# Editing an antibody Fv against a helix-turn-helix regulator

The target is a helix-turn-helix transcriptional regulator from Staphylococcaceae.

Target sequence: MTELTLKEWRSRRNLTQPELAKRVGISPSTYNIWENNPEIIKPKDAFKIAKALMVSIDEIIFLKEESYFKYVLVEDKEKVAT

Starting Fv, numbered sequentially along VH and along VL: VH: EVQLVESGGGLVQPGKSLKLSCEASGFEFDLFTIHWVRQAPGRGLESVAYITGDGSNTKYADAVKGRFTVSRDNAKNLLFLQMNILKSEDTAMYYCARSLRALHYWGQGTMVTVSS VL: DIQMTQSPSSLPASLGDRVTINCQASQDISSRVNWYQQKPGKAPKLLIYYNKPVNDGVPSRFSGSGSGRDSSFTISSLESEDIGSYYCQQTYDKLYTFGPGTKLEIK

Predicted structure:
């Protein structure tokens, strides 16, 4: 399994920080902070980044091992129709 | 709700082929690594293969390398296991399971019996 | 592949007993161990992730621990609903491997 940092995945997709930020729906400055401090990214935003990078969430290195399970629970709760 | 449903199991002769399917619903299928796990009757769990979200990374247990192929169709939310050159020791219940550092959600399984 | 061993293979126990199941990997796995419960005719259910209960729905009587190559699963006070088979799983290597299982039975 290929596991890469946010910067490494972004580079593989040939995306600038502003381009990836636009796909995620955040400012370039917010994305820059997140790429340099991935531990502050909330689980729902981590899923948005994974979707924008077109990779499985488990292929991105940005959380402690014990935290990955919580992403699944957050996604399930956010499936409420609006 | 997260659902995984396996199909395509049955009785097959040794040396023949069989293709299993797993249909996923209730989650963003292309964001998750999916595994095939099998269990011979009265026996323990054995990992078979996995495939990452975009299909670019696969891995196989030694017992099935060169005979089994895992693939996915993200547009249809389908996972496949092509099983070639089947042997009696491949007789098992086959599960698909969604992975995020553990196998949180499992299907109910599809039974494959390899017998003369 | 990382090999997992598990003991005992069969465990008859009485209601209220403290039950411990042991698991050992062929190498150091950095505490990356999960535990599953399986009822007859059902898919396995994840109980313990990274030696901790997976969520608040896991009964408090279930616990995991481990370091290095060694891990254990404990039921502090056995209840009748705990009958089934239990499997450890390493997740250090992404082709996960399971222990051979422990069949837990009420005497």
């Amino acid at each position: 399994m290929t596991e890469l940092t946010l910067k490494e995945w972004r580079s593989r997709r040939n995306l600038t920080q502003p381009e990836l930020a636009k796909r995620v729906g955040i400012s370039p400055s917010t994305y820059n902070i997140w790429e340099n401090n991935p531990e502050i990214i909330k689980p729902k935003d981590a899923f948005k980044i994974a979707k924008a990078l077109m990779v499985s969430i488990d292929e991105i290195i940005f959380l402690k091992e014990e935290s990955y399970f919580k992403y699944v629970l957050v996604e399930d709760k956010e499936k409420v129709a609006t | 709700e997260v659902q995984l449903v396996e199909s395509g199991g049955g009785l097959v002769q040794p040396g023949k082929s069989l293709k299993l399917s797993c249909e996923a619903s209730g989650f963003e299928f292309d964001l998750f690594t999916i595994h095939w796990v099998r269990q011979a009757p009265g026996r323990g769990l054995e990992s078979v293969a996995y495939i990452t979200g975009d299909g670019s990374n696969t891995k196989y247990a030694d017992a099935v390398k060169g005979r089994f192929t895992v693939s996915r169709d993200n547009a249809k939310n389908l996972l496949f296991l092509q099983m070639n050159i089947l042997k009696s020791e491949d007789t098992a219940m086959y599960y698909c399971a969604r992975s995020l550092r553990a196998l949180h959600y499992w299907g109910q399984g599809t039974m494959v019996t390899v017998s003369s | 592949d990382i090999q997992m061993t598990q003991s005992p293979s069969s465990l008859p126990a009485s209601l209220g007993d403290r039950v411990t199941i042991n698991c050992q990997a062929s190498q150091d796995i950095s505490s990356r161990v999960n535990w599953y419960q399986q009822k007859p005719g059902k898919a396995p259910k994840l109980l313990i992730y990274y030696n901790k209960p997976v969520n608040d729905g896991v009964p408090s009587r279930f616990s995991g621990s481990g370091s290095g190559r060694d891990s254990s699963f404990t039921i502090s006070s056995l209840e009748s609903e705990d009958i089934g088979s239990y499997y450890c799983q390493q997740t250090y290597d992404k082709l996960y491997t399971f222990g051979p299982g422990t069949k837990l039975e009420i005497k």

All structures and binding effects described here are computed predictions, not measurements.

## Trial 1: VL K94->Y

VL K94, in CDR-L3, rests against target M1 and forms a salt bridge with target E3. The K94->Y variant is predicted to bind about as well as the starting design, which is kept. Tyrosine still touches both residues and hydrogen-bonds to E3, perhaps compensating for the lost charge pair.

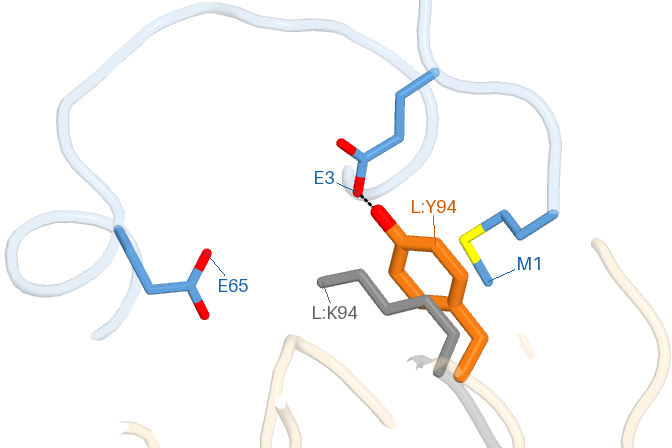
VL K94->Y beside target M1, E3 and E65, with the old side chain gray, the new one orange and the target blue. Throughout, dashed lines are the polar contacts of just the one model drawn; the description keeps to bonds found in a majority of the models.

## Trial 2: VH S99->T, L100->F and R101->I

In CDR-H3, S99 grazes target D58, L100 contacts target I57, D58, Y68 and V72, and R101 forms salt bridges with target E3 and E65. With these edits, predicted affinity falls sharply, and they are dropped. No reliable binding pose emerges. Losing arginine's charge or crowding position 100 could each be responsible.

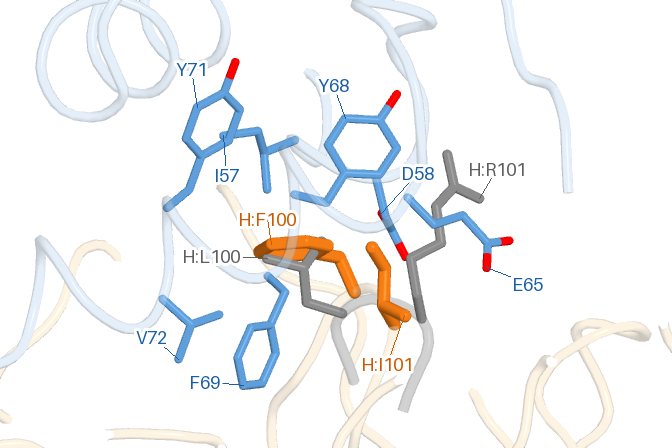
VH L100->F and R101->I near target I57, D58, E65, Y68 and V72.

## Trial 3: VH G26->S and G53->R

G26 in CDR-H1 brushes target K79, while the backbone of G53 in CDR-H2 hydrogen-bonds to target S56. The prediction reads as a loss in affinity, so both glycines stay. Serine finds no steady partner; arginine keeps the backbone bond and adds contact with target M54, V55 and S56. These contacts do not explain the loss.

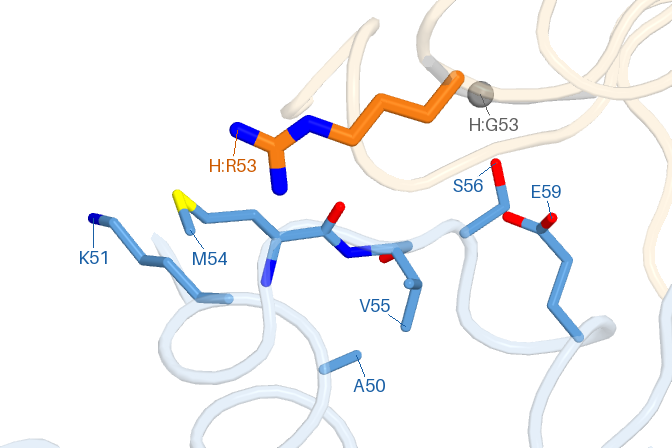
VH G53->R near target M54, V55 and S56.

## Trial 4: VH G26->V, E28->Q and F32->Y

In CDR-H1, G26 lies near target K79, E28 pairs with target K51, and F32 touches target F47, I57, V72 and E75. For this variant, modelled binding is essentially unchanged, and nothing is carried forward. Valine makes no steady contact, glutamine loses the salt bridge, and tyrosine hydrogen-bonds to target E75. Gains and losses may cancel.

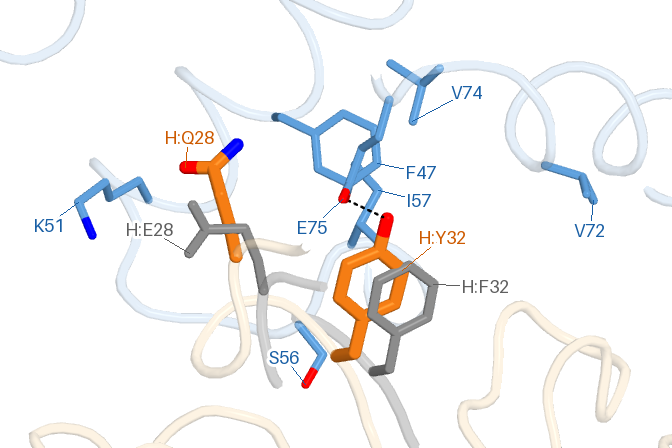
VH F32->Y and E28->Q near target F47, K51, I57 and E75.

## Trial 5: VH T33->R, VH H104->M and VL V54->Y

VH T33 in CDR-H1 touches target M1 and hydrogen-bonds to target D58. VH H104 and VL V54 both lie against target F69. Relative to the best design so far, this is predicted to be a far poorer binder, and it is discarded. The complex cannot be placed confidently. Arginine may be too long for threonine's site, though no edit is isolated.

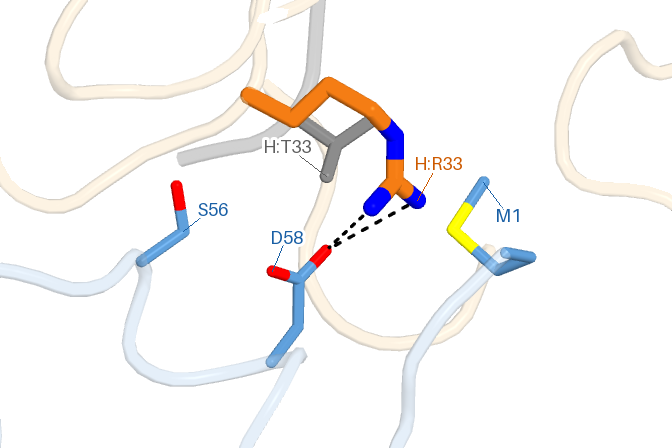
VH T33->R near target M1, S56 and D58.

## Trial 6: VL Y49->I

Framework residue VL Y49 covers target E65, E66 and F69 and hydrogen-bonds to the E65 backbone. Predicted binding is looser with isoleucine, so tyrosine stays. Only the F69 contact survives, and VL K94 loses its salt bridge. Isoleucine's branched shape may fit poorly here.

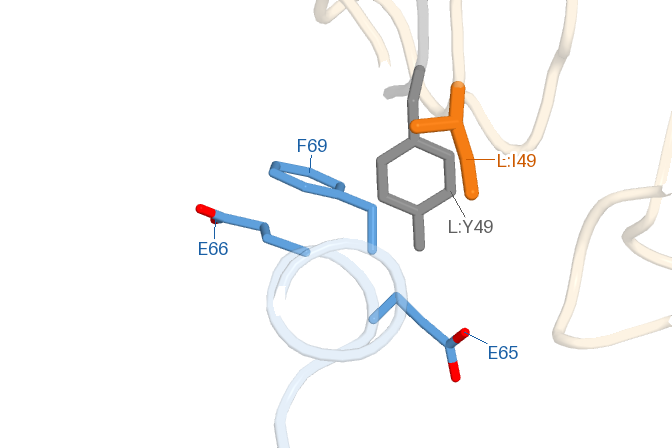
VL Y49->I near target E65, E66 and F69.

## Trial 7: VH T33->K, VH T52->Y and VL K94->N

All three original residues touch target M1, and they also engage target D58, E59 and E3, respectively. After these edits, affinity is expected to drop steeply, and none is kept. The model settles on no dependable pose, possibly because two larger side chains crowd the target's N-terminus.

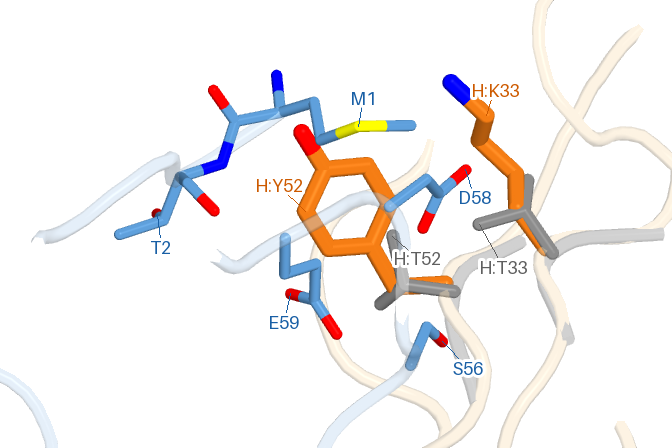
VH T52->Y and T33->K, laid onto the earlier design's pose, near target M1, D58 and E59.

## Trial 8: VH R101->V, VL R32->N and VL Y49->D

These residues converge on target E65, the arginines through salt bridges and the tyrosine through a bond to its backbone. The computed verdict is a large loss in affinity, and the edits are dropped. No trustworthy pose results. Removing two positive charges and adding a negative one probably suits this acidic patch badly.

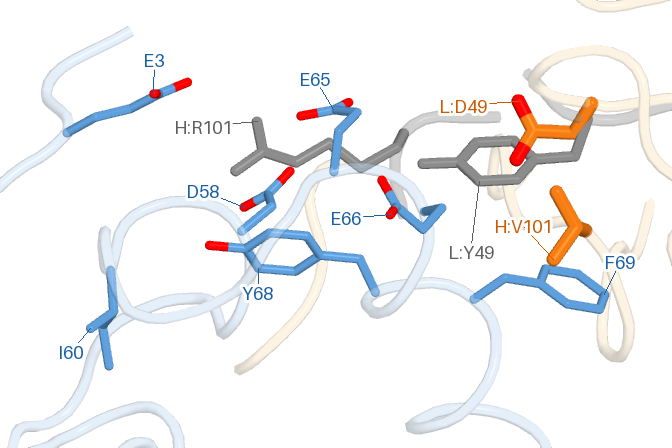
VH R101->V and VL Y49->D, laid onto the earlier design's pose, near target E3, E65 and E66.

## Trial 9: VH L100->A

L100 in CDR-H3 presses against target I57, D58, Y68 and V72. For the alanine variant, predicted binding improves, making it the best design so far.

Alanine touches target F69 and V72. Around it, VH T33 gains a hydrogen bond to target S56, VH R98 a salt bridge with target D76, and VH R101 a bond to the target I60 backbone, although VL K94 loses its salt bridge. The smaller side chain may let neighboring residues settle against the target.

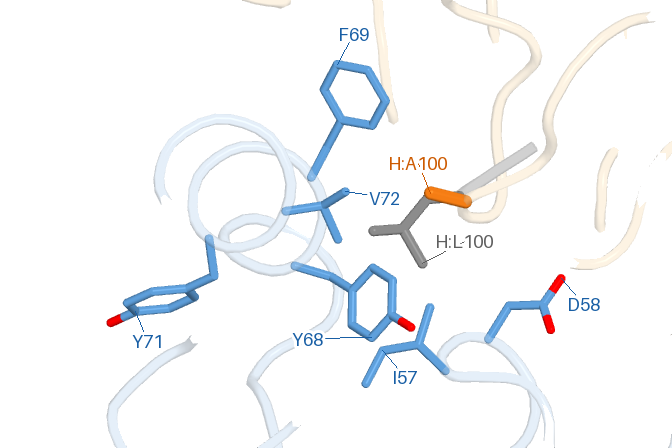
VH L100->A near target I57, D58, Y68, F69 and V72.

## Trial 10: VH S56->E and N57->S

In CDR-H2, VH S56 has no stable partner and VH N57 only skims target T2. Compared with the best design so far, the variant is modelled as an equivalent binder and is not adopted. Neither new residue engages the target steadily, which suggests that both positions are peripheral.

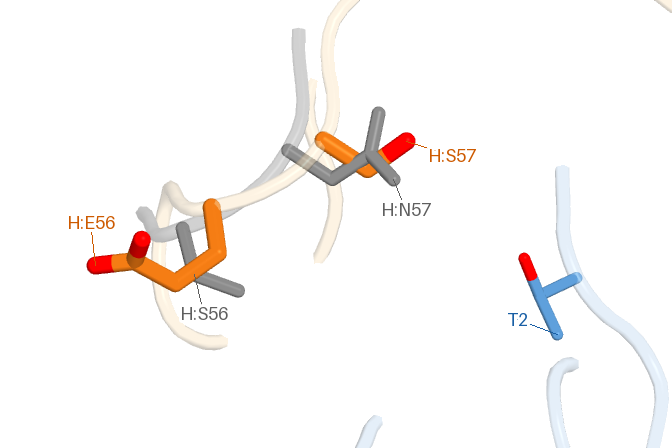
VH N57->S and S56->E near target T2.

## Trial 11: VH E28->D, L31->V and D54->G

VH E28 now pairs with target K79. VH L31 lies against target F47, A50 and K51 and shares a backbone hydrogen bond with target I57, while VH D54 grazes target M54. The variant is predicted to bind more tightly, and all three edits are carried forward.

Aspartate pairs with target K51, valine preserves leucine's contacts, and glycine remains marginal. Shorter side chains may fit this helix better, or removing an acid near target E59 may help; the contributions cannot be separated.

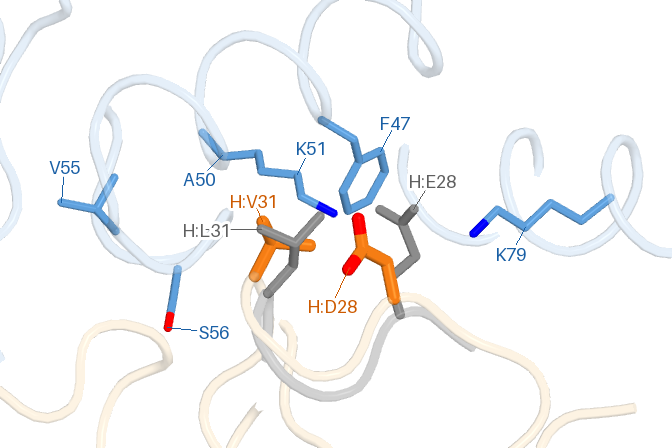
VH L31->V and E28->D near target F47, A50, K51 and K79.

## Trial 12: VH Y50->V, VH A100->K and VL Y96->Q

VH Y50 hydrogen-bonds to the target M1 backbone, VH A100 touches target V72, and VL Y96 brushes target M1 and D58. With these edits, expected affinity decreases greatly, and they are discarded. Valine loses M1, glutamine scarcely reaches it, and lysine trades V72 for a bond to the target Y71 backbone. Both uncovering M1 and enlarging position 100 plausibly hurt.

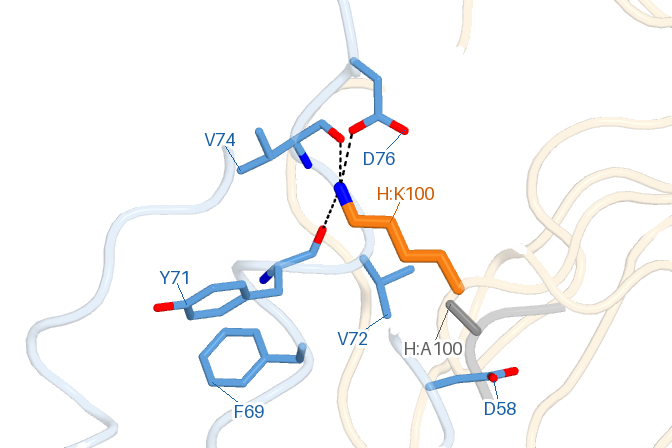
VH A100->K near target D58, Y71 and V72.

## Trial 13: VH D30->E

D30 in CDR-H1 forms a salt bridge with target K51. The prediction shows no real difference, so aspartate stays. Glutamate keeps the bridge and adds some packing against K51, suggesting that either length delivers the charge.

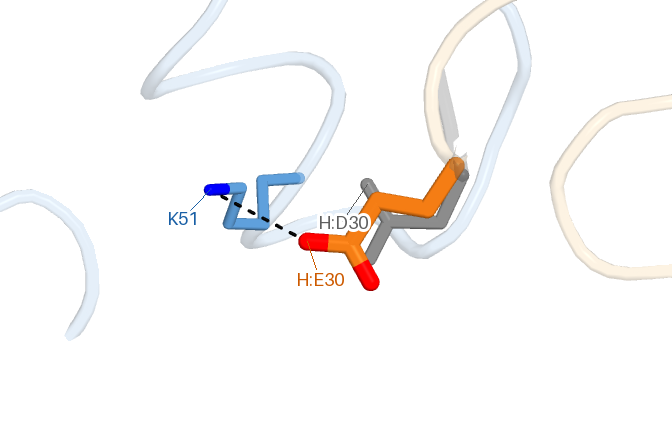
VH D30->E beside target K51.

## Trial 14: VH T33->I

VH T33 touches target M1 and hydrogen-bonds to target S56 and D58. For the isoleucine variant, computed binding deteriorates, and threonine is retained. Isoleucine touches all three residues but makes none of those bonds. The hydroxyl probably matters, since isoleucine is similarly branched but cannot satisfy these polar partners.

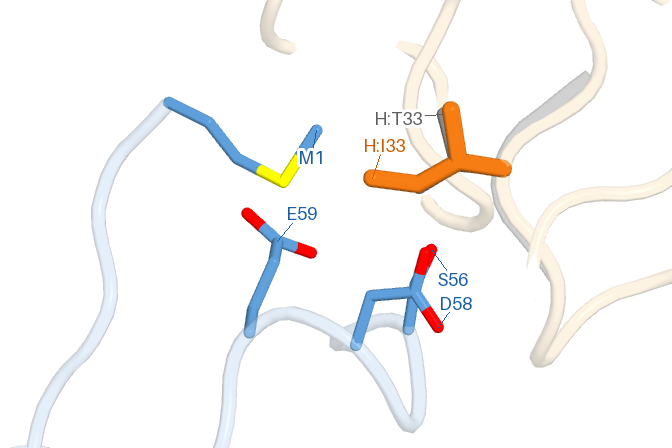
VH T33->I near target M1, S56 and D58.

## Trial 15: VH H104->F

H104 in CDR-H3 sits against target F69 and L73. Relative to the best design so far, the edit gives a poorer predicted binder and is dropped. Although more hydrophobic, phenylalanine holds no steady contact with the target. Its larger ring may not fit where histidine does.

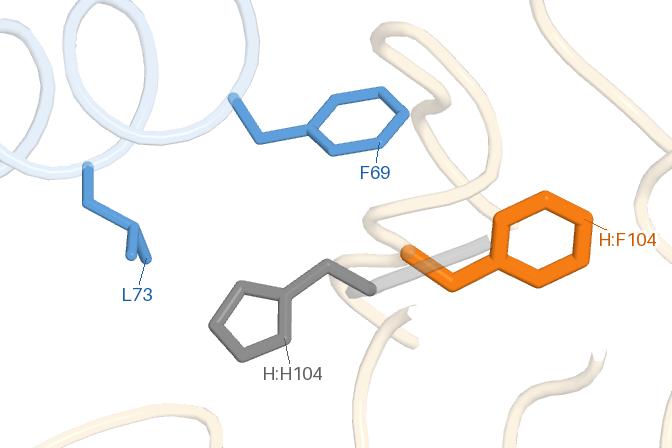
VH H104->F near target F69 and L73.

## Trial 16: VH D28->E and VL Y49->A

VH D28 pairs with target K51, while VL Y49 hydrogen-bonds to target E65 and touches target E66 and F69. Modelled binding is tighter, and both edits are kept.

Glutamate retains the salt bridge and reaches target F47, and VH E1, V2 and G26 gain contacts with target K79, D76 and K77, respectively. Alanine touches only F69, as isoleucine does in trial 6, so losing tyrosine's other contacts need not be decisive. A small residue may let the Fv reseat, or glutamate may outweigh a cost at VL 49.

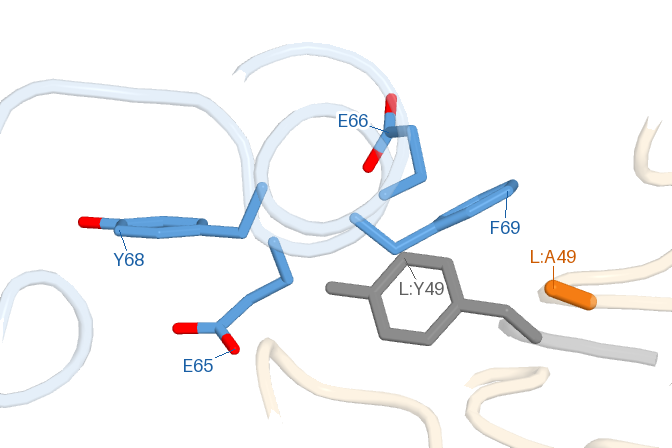
VL Y49->A near target E65, E66 and F69.

## The resulting design

The best design overall comes from trial 16 and is predicted to bind far better than the start. It carries VH L31->V, D54->G and L100->A with VL Y49->A; VH 28 is glutamate again.

Final Fv: VH: EVQLVESGGGLVQPGKSLKLSCEASGFEFDVFTIHWVRQAPGRGLESVAYITGGGSNTKYADAVKGRFTVSRDNAKNLLFLQMNILKSEDTAMYYCARSARALHYWGQGTMVTVSS VL: DIQMTQSPSSLPASLGDRVTINCQASQDISSRVNWYQQKPGKAPKLLIAYNKPVNDGVPSRFSGSGSGRDSSFTISSLESEDIGSYYCQQTYDKLYTFGPGTKLEIK

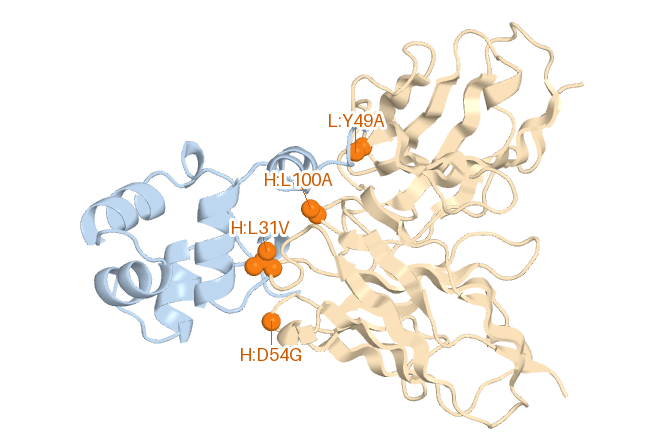
The final complex, with the target pale blue, the binder pale orange and side chains that differ from the start as orange spheres.

## What this target wants from a binder

The predictions favor complementary charges: VH R101, VL R32 and VL K94 at the target's E3 and E65 patch, VH R98 at target D76, and acids at VH 28 and 30 facing target K51. VL 94 also tolerates tyrosine.

On the target's hydrophobic surfaces, they favor modest side chains. Alanine at VH 100 has the clearest support, and histidine beats phenylalanine at VH 104. Valine at VH 31 and alanine at VL 49 succeed only as tested alongside other edits. Near target M1, S56 and D58, the favored designs keep the hydrogen bonds of VH T33 and Y50.

The predictions argue against adding bulk at VH 33 or 100, placing isoleucine at VL 49, and stripping positive charge from around target E65, though the largest losses all involve several edits at once.